Target, a DUF7668 domain-containing protein from Variovorax: MNDEFRAQAYKLLSEFIRAISQDDRQELKNQFNVSEALAEEIQEMVREYYPNEKFSLGIAPFESAFSTEKSKRPNIEFFEMNDSSRWGAECVLWINNKPSEPILHVELFGQTSNLKLQYKYIGS

Starting design, an 84-residue minibinder: MSELVDQLVEIGREEFEAHVRRQEDSDYFRQRKEDAIREFLDEIDVEELVARLEERREGFPLPFKRFFKWFIAVVKDLVEELQA

Predicted complex (target, then binder):
């Protein structure tokens, strides 16, 4: 896993989480191919974890996101899938600048210079 | 409709197991879902199918219960695409 891939993947994850936080249906559809049904599923899942209407959704800072020094599980982990054209990613969601229970599961594919993200699910 | 629900639950369980093992092939499982849906396409009321799948999901243990919520959304999209 090279530094360019990590930077591009982190950028995509950040953009995806921002789109979720803002419930930006146009960006979710156009950039991430998230349908209205999937966007509704995502909002329902977020509300189940965080029923309070006021919260700040995010991910770990880039500088520490991949570290295991303080935890057996890094905040962001990549793994090769059996389909060699895809990487799996698991990303701990942060609430109010602190790591929280739910994990974002996505797949990453394409060239590093034009990386794409496909949403899977949010869960523990 | 009962037969389709049973098939989709089985496909979802298989996909989840592959996902947990980090061995999921998304194209394969999309095709599995599509084939099952096409078998019953003229019979599907999409809202009824979603409701039946949600009813089954309520009884599933975590983390499969959460994964299956995603799965239902994907099925809904696929039915609507195929009926269009």
């Amino acid at each position: 896993m090279n530094d360019e891939f990590r930077a591009q993947a982190y950028k995509l994850l950040s953009e995806f989480i921002r789109a979720i936080s803002q419930d930006d249906r146009q960006e979710l559809k156009n950039q991430f191919n998230v349908s209205e049904a999937l966007a509704e599923e995502i909002q329902e899942m977020v509300r189940e974890y965080y029923p309070n209407e006021k919260f700040s959704l995010g991910i770990a800072p880039f500088e520490s996101a991949f570290s295991t020094e303080k935890s057996k599980r890094p905040n962001i982990e990549f793994f090769e899938m059996n389909d060699s054209s895809r990487w799996g990613a698991e990303c701990v969601l942060w609430i109010n600048n602190k790591p929280s229970e739910p994990i974002l599961h996505v797949e990453l594919f394409g060239q590093t210079s034009n990386l794409k993200l496909q949403y899977k699910y949010i869960g523990s | 409709m009962s037969e389709l629900v049973d098939q989709l639950v089985e496909i979802g369980r298989e996909e989840f197991e592959a996902h947990v093992r980090r061995q999921e092939d998304s194209d394969y499982f999309r095709q599995r879902k599509e084939d099952a849906i096409r078998e019953f396409l003229d019979e599907i009321d999409v809202e009824e199918l979603v409701a039946r799948l949600e009813e089954r999901r309520e009884g599933f243990p975590l983390p499969f219960k959460r994964f299956f919520k995603w799965f239902i959304a994907v099925v809904k999209d696929l039915v609507e695409e195929l009926q269009a």

The target site has a helical side, where Leu38 and Met45 lie among the acidic Glu41, Glu44 and Glu48, and a set of strands carrying His105, Tyr119, Lys120 and Tyr121. Beside these runs a loop containing Met81, Asn82 and Asp83. All structures and outcomes here are computed predictions, and real binding may differ.

## Round 1

Q: Binder Asp25 sits in a loop near target Asp83, while Asp27 and Phe29, in the binder's second helix, make no lasting contact. What do D25N, D27E and F29M do?

A: The design is predicted to bind more tightly and becomes the current lead. Asn25 rests against target Asn82 and Asp83, Glu27 grazes Asp83, and Met29 stays clear. Relief of charge repulsion is a plausible reason, though no change is tested alone.

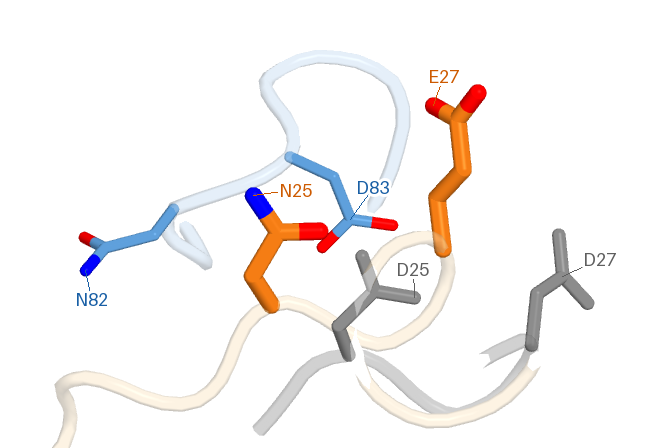
D25N and D27E beside target Asn82 and Asp83, with old side chains gray, new ones orange and target residues blue. Here and below, any dashes link polar atoms that lie close in one sampled model; the text follows the consensus of the predictions, so the two can differ.

## Round 2

Q: Binder loop residue Glu24 touches target Met81, pairs backbones with Asn82 and forms a salt bridge with Lys120, near Glu107. Asn25 meets target Asp83, and Lys69, in the binder's fourth helix, meets target Glu41. How do E24R, N25A and K69N fare?

A: They bring a large predicted loss. No reliable complex emerges, so new contacts are unknown. Placing a positive charge beside target Lys120 may contribute.

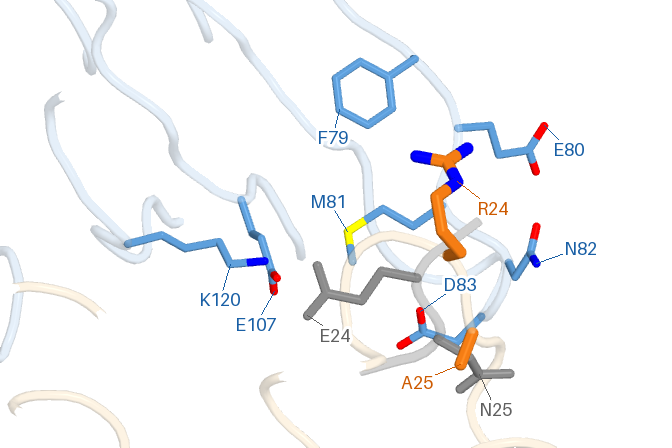
E24R and N25A overlaid on the earlier pose, with target Met81, Asn82, Asp83 and Lys120.

## Round 3

Q: Binder Phe16, in the first helix, brushes target Tyr121, and Phe67, in the fourth, lies against it. What if F16L and F67I accompany E24I, at the salt bridge to target Lys120?

A: Binding is predicted to be far weaker, with no dependable placement. Isoleucine offers neither a charge nor an aromatic ring, and either could be missed.

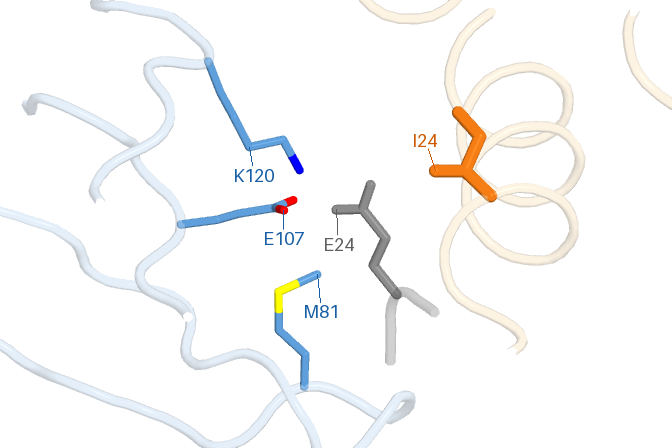
E24I overlaid on the earlier pose, with target Met81, Glu107 and Lys120.

## Round 4

Q: Neither Leu41 in the binder's second helix nor Pro63 in its fourth steadily touches the target. What follows from L41E and P63D?

A: The result is a predicted gain, and both join the current lead. Neither new residue makes steady contact, but binder Arg66 adds a hydrogen bond to target Ser124 and Lys69 settles against target Glu44, while Asn25 leaves target Asn82. The effect seems indirect, perhaps through the seating of the fourth helix.

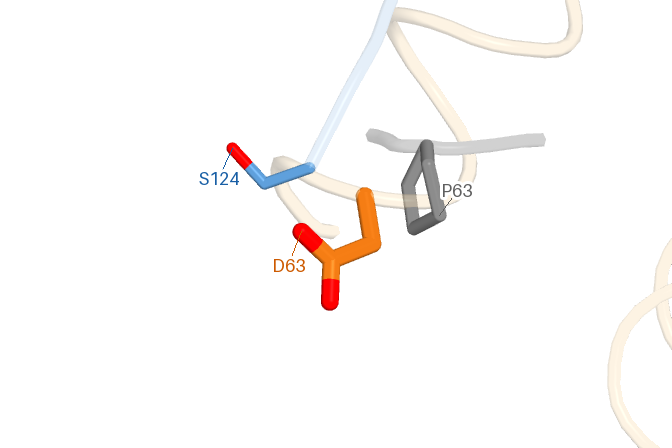
P63D with target Ser124.

## Round 5

Q: Trp70, in the binder's fourth helix, covers target Tyr119, Lys120 and Tyr121 and hydrogen-bonds to the Lys120 backbone. What comes of W70R with E24D and N25D, which face the target's Met81 to Asp83 loop?

A: This variant is predicted to bind much more weakly. Arg70 keeps the backbone bond but trades target Tyr119 for Glu41. Asp24 keeps its salt bridge, yet both new aspartates lose the target loop. Poorer aromatic packing and a shorter reach may share the blame.

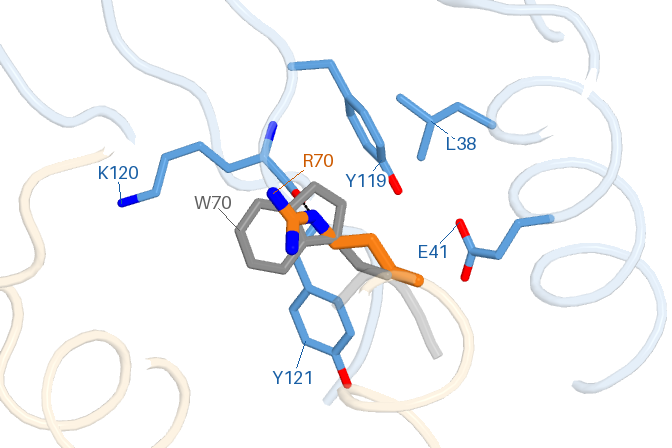
W70R with target Glu41, Tyr119, Lys120 and Tyr121.

## Round 6

Q: Arg66, in the binder's fourth helix, lies along target Met45 and Tyr49, pairs with Glu48 and hydrogen-bonds to Tyr49 and Ser124. What happens with R66T, plus E27A near target Asp83 and W70Q over the strands?

A: A large loss is predicted. Thr66 and Ala27 make no lasting contact, while Gln70 touches target Tyr121 and bonds to Tyr119 and the Ile122 backbone. Those bonds apparently cannot replace two large side chains.

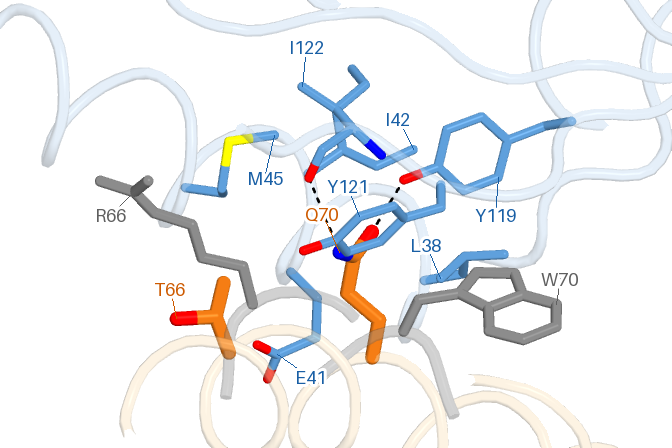
W70Q and R66T with target Met45, Tyr119, Tyr121 and Ile122.

## Round 7

Q: Binder loop residue Gln23 bonds through its backbone to target Asn82, and Arg66 reaches target Glu48 and Tyr49. What about Q23M and R66N?

A: Predicted binding falls sharply, and the binder shifts. Met23 keeps the backbone bond. Asn66 meets target Met45, Tyr121 and the Ile122 backbone, but lacks arginine's charge and reach, a likely cost.

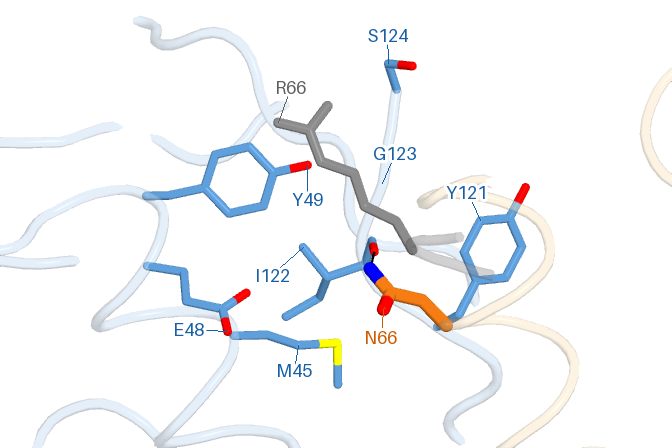
R66N with target Met45, Glu48, Tyr49, Tyr121 and Ile122.

## Round 8

Q: Binder Lys69 lies across target Glu41, Glu44 and Met45, forming a salt bridge with Glu44, and Asn25 touches target Asp83. Do N25D and K69R help or hurt?

A: They give a large predicted loss. Arg69 pairs with target Glu41 but leaves Glu44 and Met45, and Asp25 again puts an acid against target Asp83. Both effects could matter.

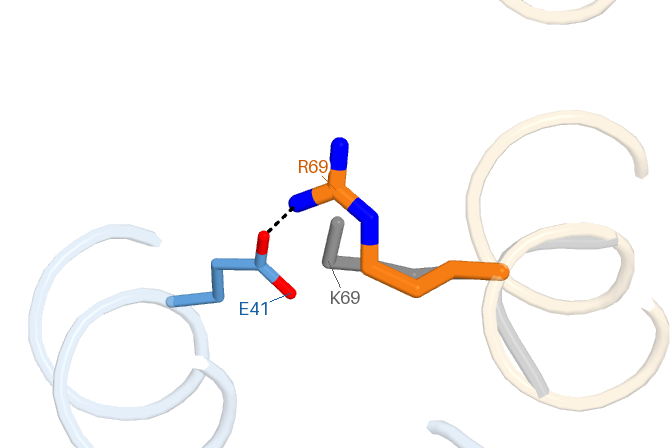
K69R with target Glu41, the old binder overlaid on the new pose.

## Round 9

Q: Leu62, in the binder's fourth helix, skims target Glu48, the partner of Arg66, while Asn25 meets target Asp83. How do N25L, L62Y and R66Q turn out?

A: The design is predicted to bind far more weakly, in a shifted position. Leu25 loses contact, Tyr62 only brushes the target, and Gln66 touches target Met45 and Tyr121. Losing arginine's polar network is again a possible cause.

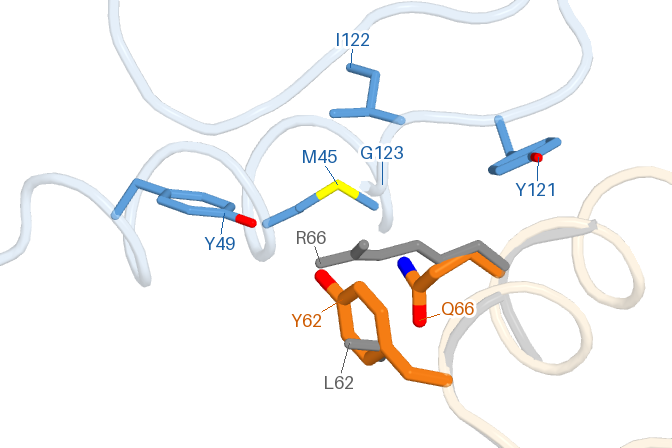
R66Q and L62Y with target Met45, Tyr49 and Tyr121, the old binder overlaid on the new pose.

## Round 10

Q: Binder loop residue Arg22 rests on target Phe79 and forms salt bridges with Glu77 and Glu90, near Arg73. What results from R22V, with E27N by target Asp83 and W70Q over the strands?

A: The predicted loss is large, and the binder moves. Val22 touches only target Met81, Asn27 grazes target Arg86, and Gln70 meets target Leu38, Glu41, Tyr119 and the Lys120 backbone. The missing salt bridges and indole ring probably both count.

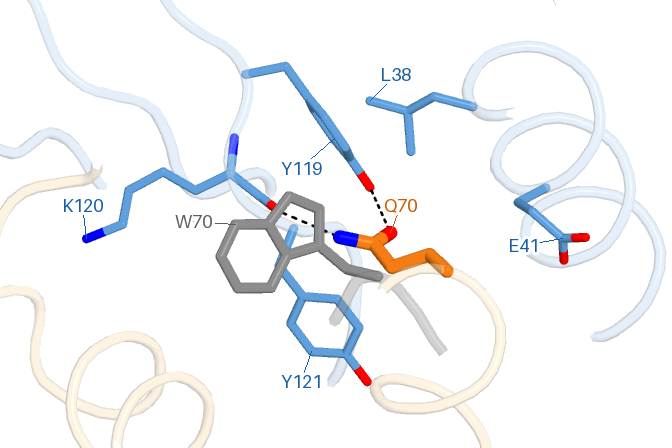
W70Q with target Leu38, Glu41, Tyr119, Lys120 and Tyr121.

## Round 11

Q: Binder Arg22 pairs with two target glutamates, Phe67 meets target Tyr121, and fourth-helix Lys76 skims target Ala37. What do R22L, F67D and K76R bring?

A: Much weaker binding is predicted, without a trustworthy complex to inspect. Removing a positive charge and adding a negative one may suit this acidic site poorly.

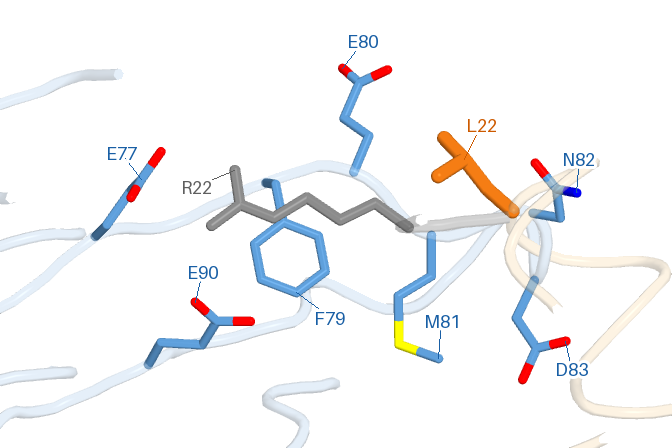
R22L overlaid on the earlier pose, with target Glu77, Phe79 and Glu90.

## Round 12

Q: His19, in the binder's first helix, hydrogen-bonds to target His105 and nestles against it and Tyr121. What if H19V comes with Q23I, by target Asn82, and K69N, by target Glu44?

A: Predicted binding drops steeply, and the placement is too uncertain to give contacts. Valine cannot make histidine's hydrogen bond, nor asparagine lysine's salt bridge, which may explain it.

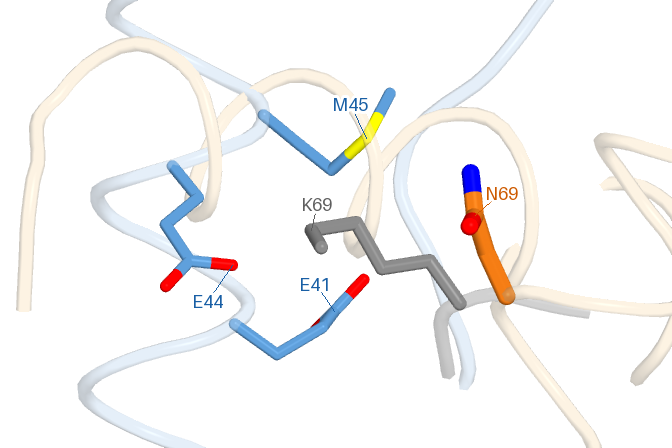
K69N overlaid on the earlier pose, with target Glu41, Glu44 and Met45.

## Round 13

Q: Binder Asn25 touches target Asp83, and Trp70 covers target Tyr119 to Tyr121. How do N25D and W70R fare with binder Glu24 left in place?

A: The pair gives a large predicted loss. Arg70 bonds to the target backbone at Tyr119 and Lys120 but leaves Tyr121. Asp25 sits near target Asp83, and Glu24 loses target Met81 and Asn82, suggesting that repulsion disturbs the loop.

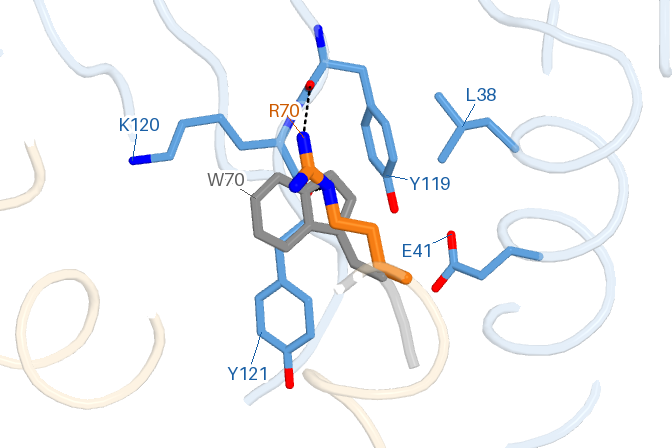
W70R with target Glu41, Tyr119, Lys120 and Tyr121.

## Round 14

Q: Binder Glu27 grazes target Asp83, and Pro61, in a binder loop, has no steady partner. What is the effect of E27D and P61S?

A: The variant is predicted to bind more weakly. Asp27 gains a backbone hydrogen bond to target Asp83 but brings like charges together, and Ser61 stays clear. Binder Arg66 loses packing with target Tyr49 and its bond to Ser124. Repulsion or a looser loop could be responsible.

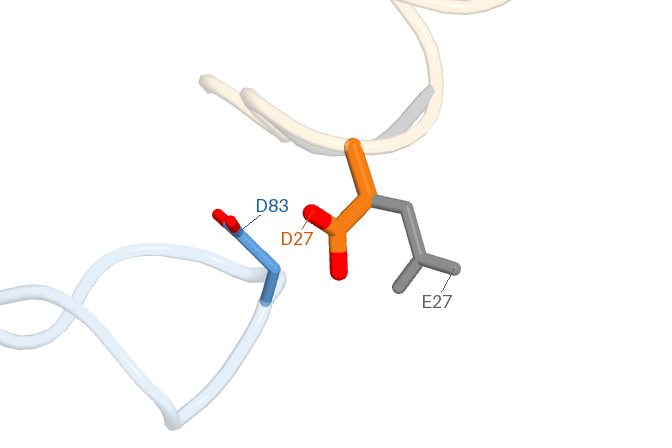
E27D with target Asp83, the old binder overlaid on the new pose.

## Round 15

Q: In the binder's first helix, Glu15 now only brushes target Lys120, and Phe16 skims target Tyr121. Leu82, in its fourth helix, has no steady contact. What do E15Q, F16H and L82A do?

A: The design is predicted to bind more tightly, and all three enter the current lead. Gln15 still brushes target Lys120, while His16 and Ala82 stay clear. Binder His19 gains hydrogen bonds to target Lys120 and Tyr121, so its new neighbours may let it settle better.

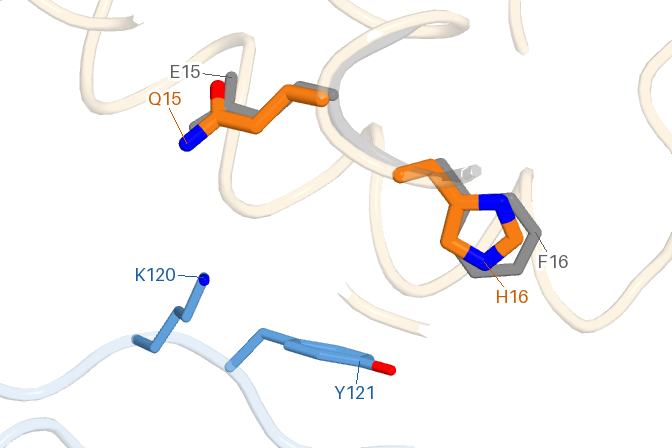
E15Q and F16H with target Lys120 and Tyr121.

## Round 16

Q: Ile37 and Ala51, in the binder's second and third helices, lack steady contacts, while Trp70 covers target Tyr119 to Tyr121. What follows from I37V, A51E and W70R?

A: A loss is predicted. Arg70 touches target Leu38, Gln118 and Lys120 and bonds to the Tyr119 backbone, but packs against neither tyrosine. As the only interface change, W70R is the likeliest cause.

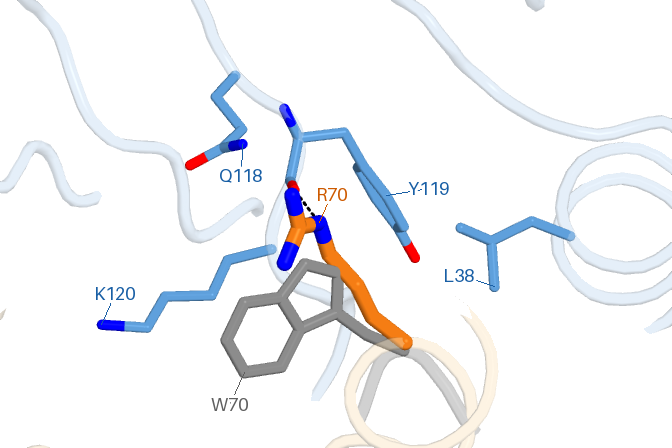
W70R with target Leu38, Gln118, Tyr119 and Lys120, the old binder overlaid on the new pose.

## Round 17

Q: Binder His19 bonds to target His105, Lys120 and Tyr121, Arg22 to target Glu77 and Glu90, and Glu24 to target Asn82 and Lys120. How do H19F, R22K and E24F compare?

A: They are predicted to weaken binding greatly. Phe19 keeps the packing without the hydrogen bonds, Lys22 holds target Phe79 and Glu90 but loses Glu77, and Phe24 merely leans on target Lys120. Packing alone seems insufficient here.

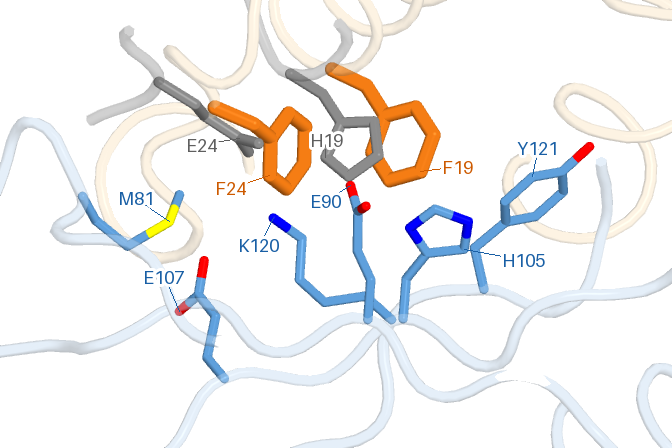
H19F and E24F with target Met81, His105, Lys120 and Tyr121.

## The final design

The best design comes from round 15 and carries E15Q, F16H, D25N, D27E, F29M, L41E, P63D and L82A. It is predicted to bind far more tightly than the start, with a confidently modelled interface.

Final sequence: MSELVDQLVEIGREQHEAHVRRQENSEYMRQRKEDAIREFEDEIDVEELVARLEERREGFPLDFKRFFKWFIAVVKDLVEEAQA

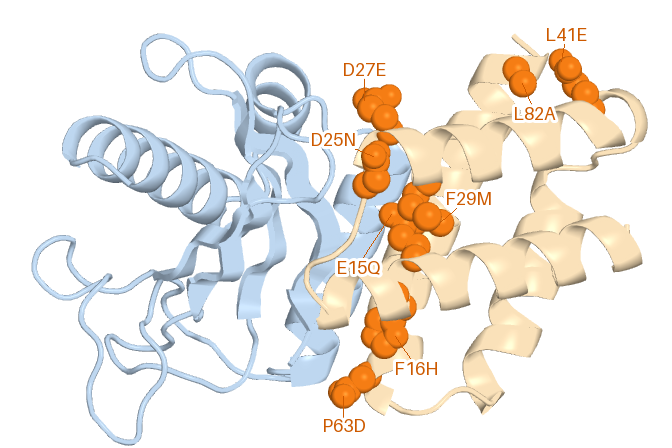
The final complex, with the target pale blue, the binder pale orange and side chains that differ from the start as orange spheres.

## What this target wants

On the binder's fourth helix, the predictions favor aromatic Phe67 and Trp70 against the target's Tyr119 to Tyr121 strand, and long, positive Arg66 and Lys69 against its acidic helix. Elsewhere they favor binder His19, which both packs and hydrogen-bonds, Arg22 between target Glu77 and Glu90, Glu24 against target Lys120, and neutral Asn25 beside target Asp83.

They disfavor aspartates crowding target Asp83, shorter neutral residues at binder position 66, and arginine or glutamine at 70. Because changes always come in groups, these preferences are inferences. Every predicted gain keeps the main contact residues and alters positions around or away from them.